# Shaping a nanobody against a bacterial transcriptional repressor

The target was a transcriptional repressor from Acidimicrobiales, or possibly one domain of it. The site lay mostly on helices, with contributions from a neighbouring loop and from strands, and it was rich in arginine.

Target sequence: MSGHPDHLDASAILARLRIDGARVTASRVAVVEELVGSPTHHLTASELLESLRVHRPGFQESTVYRTLDRLVEVGAVTRIEVDGGPAVFHLASAAHHHVVCERCGRVVGVPASLLDAVAARLRRDHGFELRADAVTLPGRCVDCETEHPADVGGHGAGG

Starting nanobody sequence: QVQLQESGGGLVQAGGSLRLSCAVSGSSLSGYIMDWYRQAPGKQRELVASLYRGGTTRYADSVKGRFTITRDNAKNTVYLQMNSLKPEDTAVYYCHAIEDVDDDEDDAEQYWGQGTQVTVSS

The predicted pose of the binder on its target:
Amino acid sequence: MSGHPDHLDASAILARLRIDGARVTASRVAVVEELVGSPTHHLTASELLESLRVHRPGFQESTVYRTLDRLVEVGAVTRIEVDGGPAVFHLASAAHHHVVCERCGRVVGVPASLLDAVAARLRRDHGFELRADAVTLPGRCVDCETEHPADVGGHGAGG
Amino acid sequence: QVQLQESGGGLVQAGGSLRLSCAVSGSSLSGYIMDWYRQAPGKQRELVASLYRGGTTRYADSVKGRFTITRDNAKNTVYLQMNSLKPEDTAVYYCHAIEDVDDDEDDAEQYWGQGTQVTVSS
Repeated sequence: MSGHPDHLDASAILARLRIDGARVTASRVAVVEELVGSPTHHLTASELLESLRVHRPGFQESTVYRTLDRLVEVGAVTRIEVDGGPAVFHLASAAHHHVVCERCGRVVGVPASLLDAVAARLRRDHGFELRADAVTLPGRCVDCETEHPADVGGHGAGG
Repeated sequence: QVQLQESGGGLVQAGGSLRLSCAVSGSSLSGYIMDWYRQAPGKQRELVASLYRGGTTRYADSVKGRFTITRDNAKNTVYLQMNSLKPEDTAVYYCHAIEDVDDDEDDAEQYWGQGTQVTVSS
């Protein structure tokens, strides 16, 4: 039975909001439940709004942005910036981290253990406890680096 | 008392760039959603860009990809970088701050600047 992925459920997310001092309004509950219930757990604000409006036609766009912004603040959601496109909001998962290409928007899931050595060194050497349930690391995928490197301006004849 | 002071407006040719500044005094900007609005003559004031407390941004469709809202917490200042300006961007631009409260609260404190004129000539 694997219908329950390794992410925070709605009640845990709402609890984080309350601990941070946020009021948990019916509108914020709706946003959290819609995000958790989505099949991909990563959406743009527009996609989330469209999904919410299926059942709530007058749902306010500002509520979506305010809620997503607060969810990023409390670590329940990661905001992924994409060059030339809308930000993607990804539900945090303790089982996985993500690497995102800032050029093309490709997202690759990586095992949470990828950062175990980093976390251990932060704790040991700097006294810092890394508390991310999931981390999103920005970069450029190898395809974007090889296709459009800055030092090959005009691109080779193979074009 | 919170006060907002815009600067950086002026006359610029189409295709040019301007950066508007909004200096916040009387409180830290970090407690507010910071917005830029604009109002062209004879038109209603419209939202141009928002910067939410946690760093999330929102833009009007007409300015996406051309305008960027940012902040400098050390200077308590919000910026609007405006690139690839068009004559239709001509307007008075207003800085706006509103408390980041739940949608169900109808008494959020909000503040407006006096506005700065941006004129884009062809």

Nothing was tested at the bench: all structures and effects on binding described here are computed predictions. Residues are numbered sequentially along each chain, not by an antibody convention.

In the starting model, the nanobody's second binding loop, CDR2, gathered around the target's Asp69 and reached Glu61, Tyr65, Glu73, Arg79 and Phe89. The acidic CDR3 faced the target's Arg23, Thr25, Arg28 and Arg66, and CDR1 also touched Arg66. In each round, a script made substitutions in the best design so far.

## Round 1: Val101 to Tyr

The binder's Val101, in CDR3, hydrogen-bonded through its backbone to the target's Arg66. Changing it to Tyr was predicted to weaken binding, and Val stayed. The variant could not be placed reliably on the target, so its contacts were unknown. A large ring may have been hard to fit where the backbone came so close.

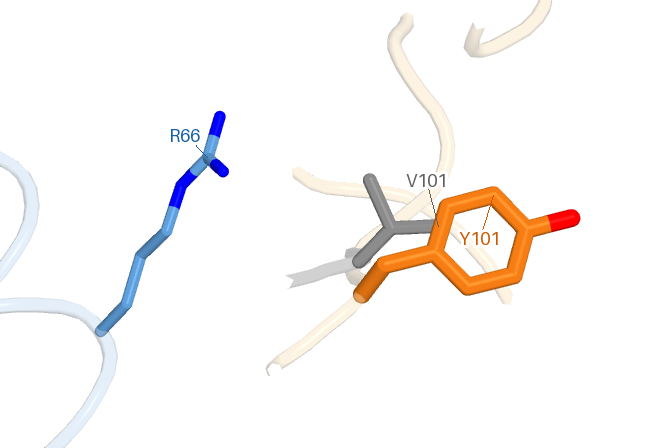
Val101 to Tyr, overlaid on the earlier pose, with the old side chain in gray, the new one in orange and the target's Arg66 in blue. Only one of the repeated predictions is pictured each time, with dashes for its possible hydrogen bonds; the text follows the consensus of the predictions, so the two can differ.

## Round 2: Arg58 to Tyr

In CDR2, Arg58 lay against the target's Glu61 and Tyr65 and formed a salt bridge with the glutamate. The Tyr variant ranked lower than the starting design and was dropped. No dependable binding geometry emerged, but a neutral tyrosine cannot form a salt bridge, which is a plausible reason.

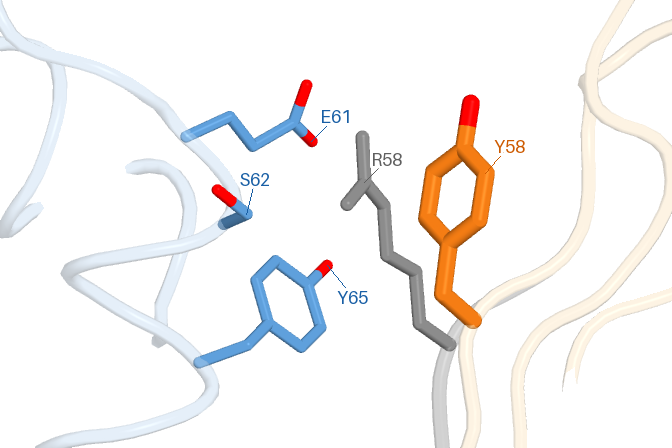
Arg58 to Tyr beside the target's Glu61, Ser62 and Tyr65.

## Round 3: Asp102 to Glu

Asp102 of CDR3 paired with the target's Arg23 and Arg28 and also rested on Thr25. With Glu here, the design scored below the start, so Asp was retained. The variant's placement was uncertain. Because the charge was unchanged, the longer side chain may have fitted less well in this version of the loop.

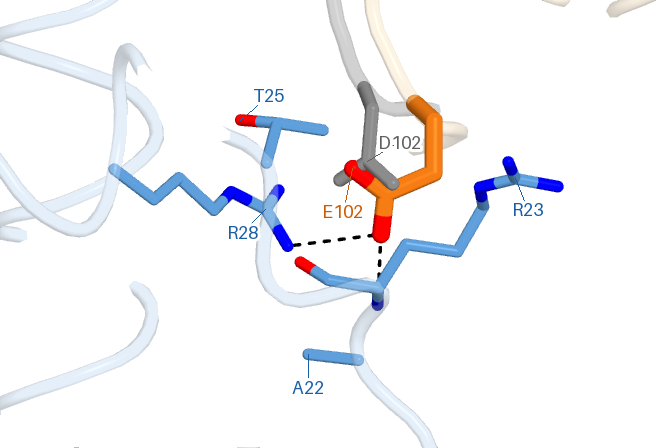
Asp102 to Glu with the target's Ala22, Arg23, Thr25 and Arg28.

## Round 4: Gly54 to Lys

The backbone of Gly54, in CDR2, made a hydrogen bond to the target's Asp69. Substituting Lys was expected to reduce affinity, and the change was discarded. The model gave no trustworthy pose. Although the target offered acidic residues nearby, lysine may have been too long for this closely held stretch.

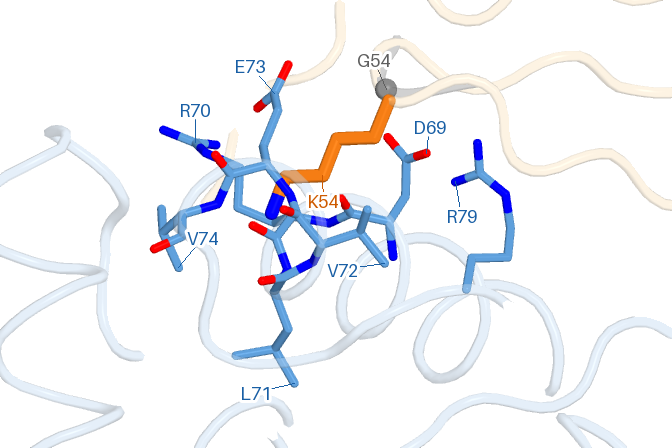
Gly54 to Lys, overlaid on the earlier pose, near the target's Asp69, Val72, Glu73 and Arg79.

## Round 5: Ile33 to Trp

Ile33, in CDR1, leaned on the target's Arg66. The modelled interface deteriorated when it became Trp, leaving the starting design in place. Tryptophan can stack well on arginine, but it needs much more room than isoleucine. Crowding is only a guess, since the complex was not confidently predicted.

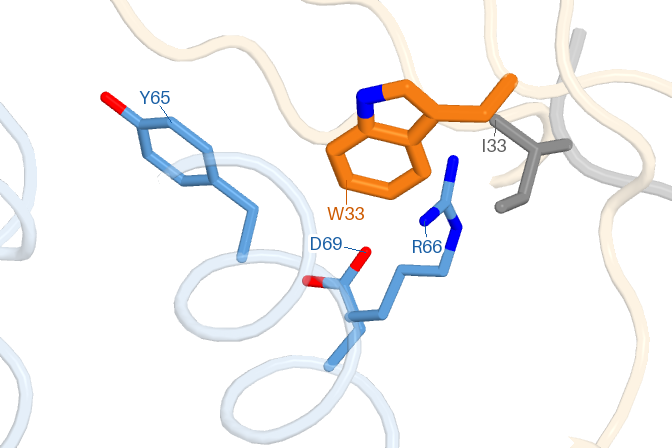
Ile33 to Trp next to the target's Tyr65, Arg66 and Asp69.

## Round 6: Tyr52 to Leu and Thr57 to Ser

Both substitutions fell in CDR2, where Tyr52 lay across the target's Tyr65, Arg66 and Asp69, and Thr57 only grazed Tyr65. The pair ranked lower and was not kept. Its contacts could not be read with confidence. Losing the broad aromatic surface might have mattered, though neither change was tested alone.

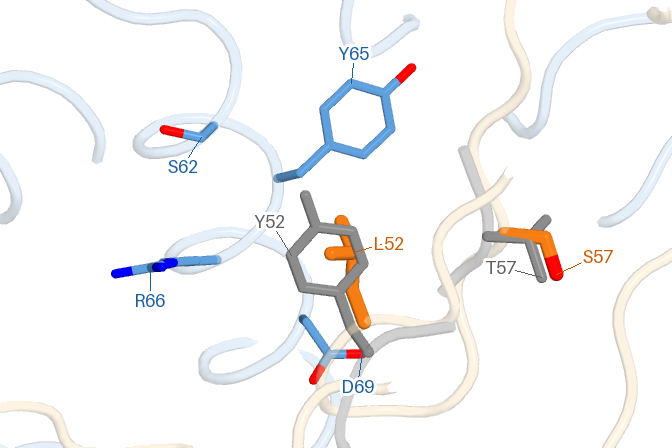
Tyr52 to Leu and Thr57 to Ser, overlaid on the earlier pose, with the target's Ser62, Tyr65, Arg66 and Asp69.

## Round 7: Gly54 to Ala and Ile98 to Glu

The binder's Gly54 offered only its backbone hydrogen bond to the target's Asp69, while Ile98 in CDR3 had no consistent contact. Together, the substitutions were predicted to strengthen binding, and this became the best design so far.

Ala54 kept the bond to Asp69, added a backbone bond to the target's Arg79, and nestled against Asp69 and Glu73. Glu98 formed a salt bridge with the target's Arg66. Nearby, the binder's Asp100 traded an unfavourable approach to Asp69 for a salt bridge with the target's Arg70. Closer packing or better charge pairing could have helped, and this round did not separate the substitutions.

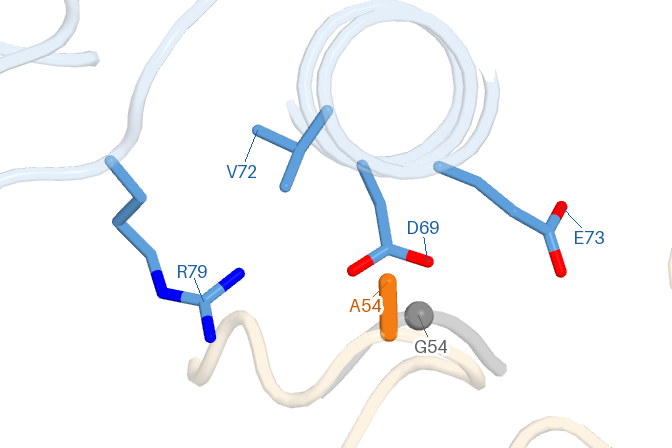
Gly54 to Ala among the target's Asp69, Val72, Glu73 and Arg79.

## Round 8: Asp102 to Glu

This substitution returned in the updated design, where Asp102 bridged to the target's Arg23 and Arg28, hydrogen-bonded to the Arg23 backbone and touched Thr25. The variant ranked about level with the best design so far, and Asp stayed.

Glu102 kept the backbone bond and lay against the target's Ala22 and Arg23, but its charge now paired with Arg70, which the binder's Asp100 gave up. The longer acid seemed to reshuffle partners without a net benefit.

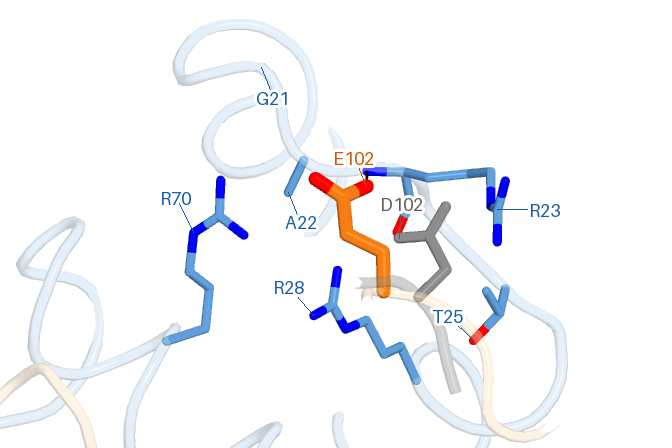
Asp102 to Glu near the target's Ala22, Arg23, Arg28 and Arg70.

## Round 9: Asp102 to His and Asp104 to Ser

Two CDR3 acids were replaced: Asp102, partner of the target's Arg23 and Arg28, and Asp104, which just brushed Ser27. The result scored far below the best design so far and was set aside. No reliable pose was found. Removing negative charge opposite several arginines is a likely cause, but the share of each substitution is unknown.

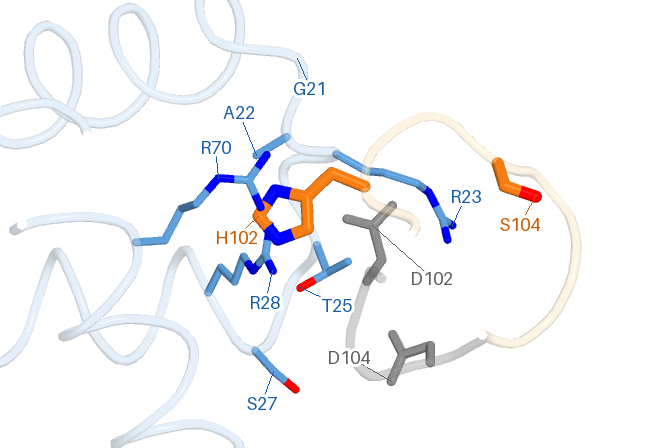
Asp102 to His and Asp104 to Ser, overlaid on the earlier pose, by the target's Arg23, Thr25, Ser27 and Arg28.

## Round 10: Gly55 to Val

Gly55 supplied another of CDR2's backbone hydrogen bonds to the target's Asp69. Val at this position was expected to reduce affinity sharply, so Gly remained. The model could not settle on a complex. Glycine allows backbone angles that branched valine resists, and the substitution may have distorted the turn or crowded the target.

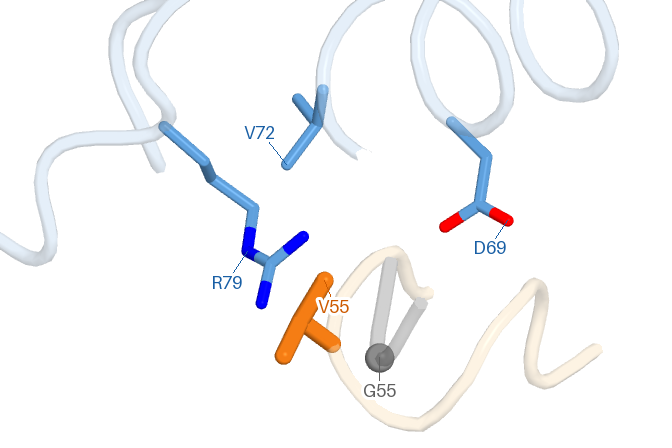
Gly55 to Val, overlaid on the earlier pose, with the target's Asp69, Val72 and Arg79.

## Round 11: Asp107 to Asn

Asp107 sat in the acidic run of CDR3 without any lasting contact with the target. The Asn variant ranked higher and was carried forward. Asn107 made no regular contact either, so the contacts do not explain the gain. One possibility is that removing a charge eased repulsion within the loop.

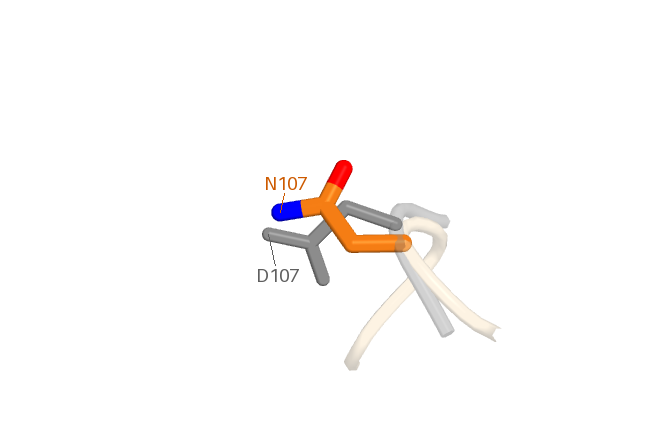
Asp107 to Asn, with no target residue close enough to be drawn.

## Round 12: Ala54 to Gly

The binder's Ala54 now fitted against the target's Asp69, Val72 and Glu73, with backbone bonds to Asp69 and Arg79. Restoring Gly was predicted to weaken binding greatly, and Ala was kept.

Gly54 held only the bond to Asp69. New links from the binder's Gly55 to the target's Arg79, and from its Asp103 to the target's Arg23, evidently did not compensate. This reversal isolated one substitution from round 7 and suggested that alanine's methyl group filled a small space, perhaps also steadying the turn.

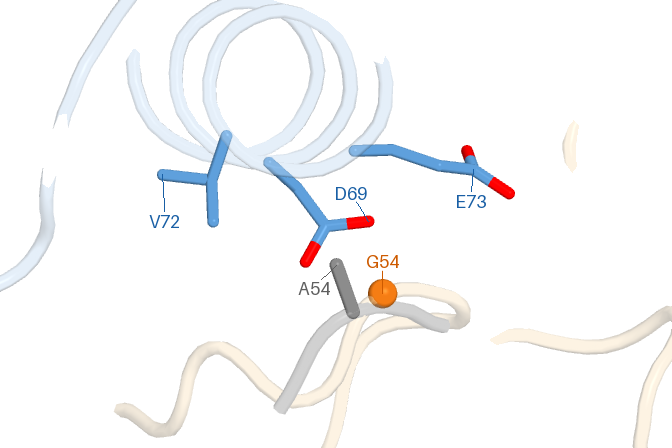
Ala54 to Gly opposite the target's Asp69, Val72 and Glu73.

## Round 13: Thr56 to Trp and Asp104 to Trp

Thr56 in CDR2 touched the target's Tyr65, Asp69 and Phe89 and hydrogen-bonded to Asp69 and Arg79. Asp104 in CDR3 rested on the target's Thr25. With both changed to Trp, the modelled interface deteriorated badly, and the variant was dropped.

Trp56 still bonded to Asp69 but lost its backbone bond there and the hydrogen bond to Arg79, while Trp104 bonded to the target's Ser27. The binder's Tyr52 also slipped off Arg66, and Ala54 lost its Asp69 packing and its Arg79 bond. Bulk at position 56 may have disturbed CDR2, although the second substitution could have contributed.

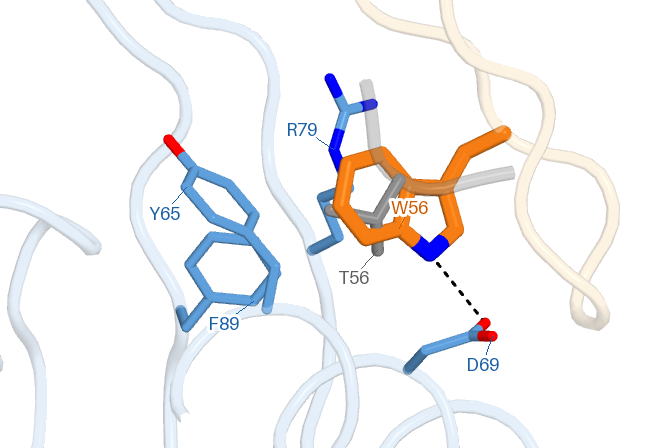
Thr56 to Trp with the target's Tyr65, Asp69, Arg79 and Phe89.

## Round 14: Glu98 to Tyr

Glu98 in CDR3 formed a salt bridge with the target's Arg66. Replacing it with Tyr was expected to enhance affinity, and the variant became the best design so far.

Tyr98 made only glancing contact with Arg66, but the binder's Asp100 gained a salt bridge to that arginine. An acid at position 98 was apparently dispensable when a neighbour could take over its partner.

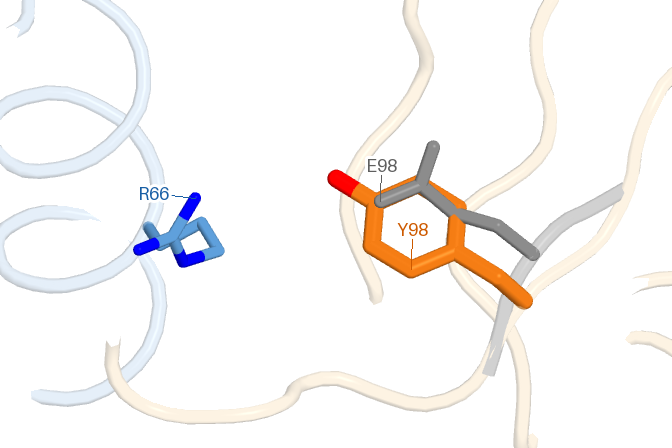
Glu98 to Tyr beside the target's Arg66.

## Round 15: Thr57 to Tyr and Asp102 to Trp

The binder's Thr57 skimmed the target's Tyr65. Its Asp102 lay against the target's Arg23 and Arg28, bonding to the backbone of the first and pairing with the charge of the second. The double substitution ranked far lower and was discarded.

Tyr57 remained marginal. Trp102 spread over the target's Arg28, Thr67 and Arg70 and made a backbone bond to Arg28, which gained a salt bridge with the binder's Glu105. These contacts probably failed to replace those of the aspartate, though Tyr57 may also have carried a cost.

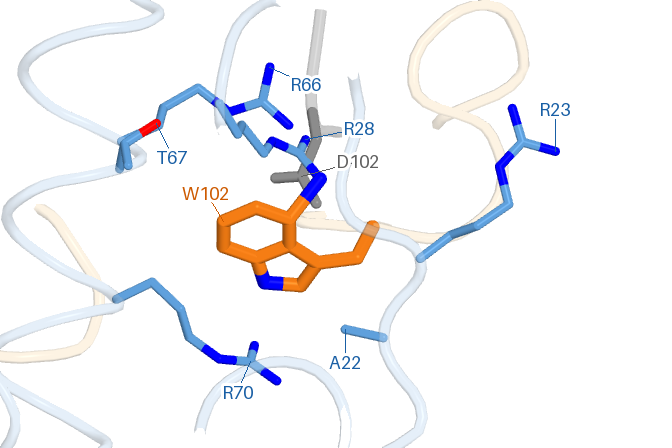
Asp102 to Trp, with the old binder overlaid on the new pose, near the target's Arg23, Arg28, Thr67 and Arg70.

## Round 16: Arg53 to Asn

Arg53 in CDR2 made a backbone bond to the target's Asp69 and a salt bridge with Glu73, while sitting near the like-charged Arg70. The Asn variant scored well below the best design so far, a large drop, and Arg stayed.

Asn53 kept the backbone bond but offered Glu73 only a hydrogen bond. The binder's Asp100 again came close to the target's Asp69, and its Arg58 lost contact with the target's Ser62. The salt bridge was seemingly worth more than relief from the nearby positive charge.

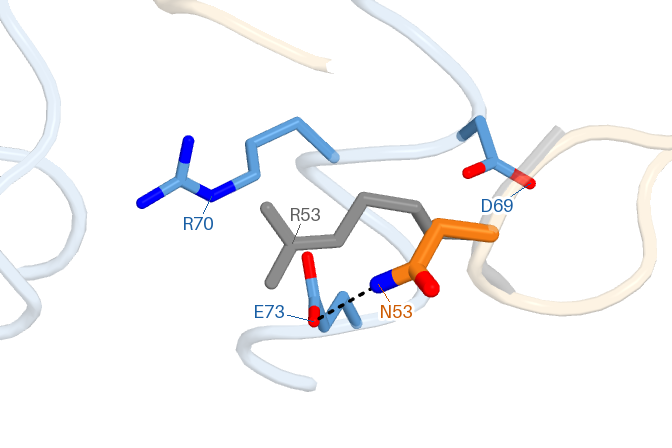
Arg53 to Asn facing the target's Asp69, Arg70 and Glu73.

## Round 17: Tyr98 to Asp and Asp104 to Gln

In CDR3, Tyr98 lightly touched the target's Arg66, and Asp104 by now had no persistent partner. The two substitutions were predicted to weaken binding substantially and were not adopted.

Neither new residue held a contact with the target, and the binder's Arg58 came away from the target's Ser62. Such small contact changes do not account for so large a drop, and neither substitution can be singled out.

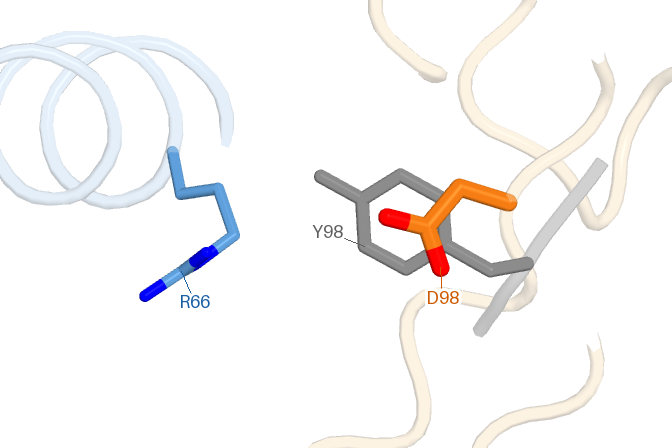
Tyr98 to Asp shown with the target's Arg66.

## Round 18: Ala54 to Tyr and Arg58 to Ala

Within CDR2, Ala54 sat against the target's Asp69, Val72 and Glu73. Arg58 lay along the target's Glu61, Ser62 and Tyr65, with a salt bridge to Glu61. This variant ranked much lower and was rejected. It had no convincing pose. A ring in a tight space and a lost salt bridge are both plausible causes, in line with rounds 4 and 2.

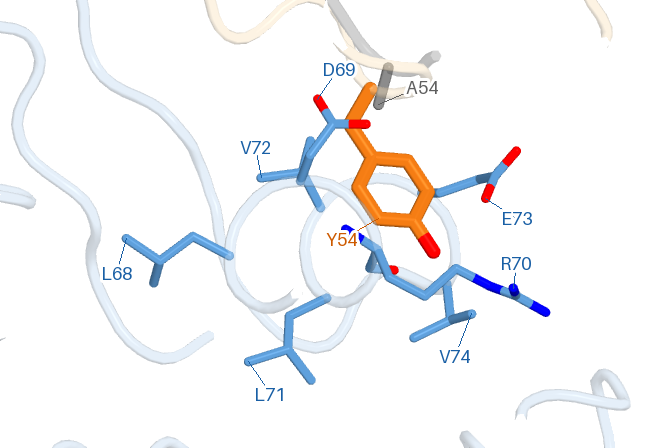
Ala54 to Tyr, overlaid on the earlier pose, alongside the target's Asp69, Val72 and Glu73.

## The overall best design

The best design came from round 14. It differed from the start by Gly54 to Ala, Ile98 to Tyr and Asp107 to Asn. It ranked far higher than the starting nanobody, and its interface was predicted with moderate confidence.

Final sequence: QVQLQESGGGLVQAGGSLRLSCAVSGSSLSGYIMDWYRQAPGKQRELVASLYRAGTTRYADSVKGRFTITRDNAKNTVYLQMNSLKPEDTAVYYCHAYEDVDDDEDNAEQYWGQGTQVTVSS

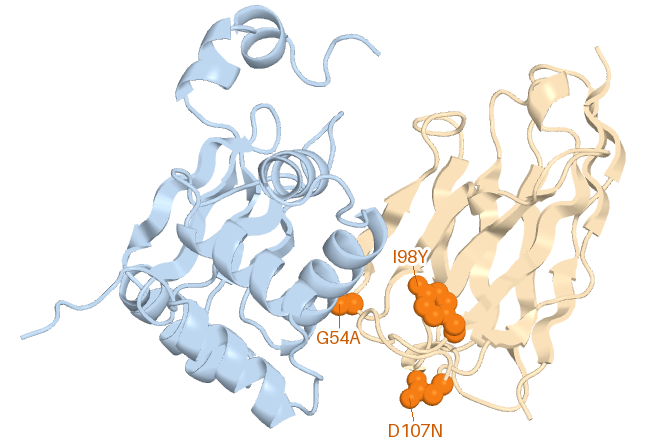
The whole final complex, with the target in pale blue, the binder in pale orange and the side chains that differ from the start as orange spheres.

## What this target wants from a binder

The predictions favor a compact CDR2 whose backbone, from position 53 to 56, hydrogen-bonds to the target's Asp69. Ala suited position 54, where Gly appeared too small and Lys too large, and Gly was preferred to Val at 55. Thr56 supplied a small polar side chain that reached the target's Asp69 and Arg79. On either side, the models favor Arg53 and Arg58, paired with the target's Glu73 and Glu61. The binder's Ile33 and Tyr52 provided aliphatic and aromatic packing against the target's Arg66.

In CDR3, the predictions favor acids that meet arginines directly: Asp100 with the target's Arg28 and Arg66, and Asp102 with Arg28 and the Arg23 backbone. Asp103 added a hydrogen bond to the target's Thr25. Negative charge was not favored everywhere, since neutral Tyr98 and Asn107 each scored above an acid.

The changes to avoid, on these predictions, are added bulk at binder position 33 or in the 54 to 56 turn, loss of either contacting CDR2 arginine, and loss of the acid at 102. The cautions about bulk at 56 and a neutral residue at 102 are less certain, because they rest on paired substitutions.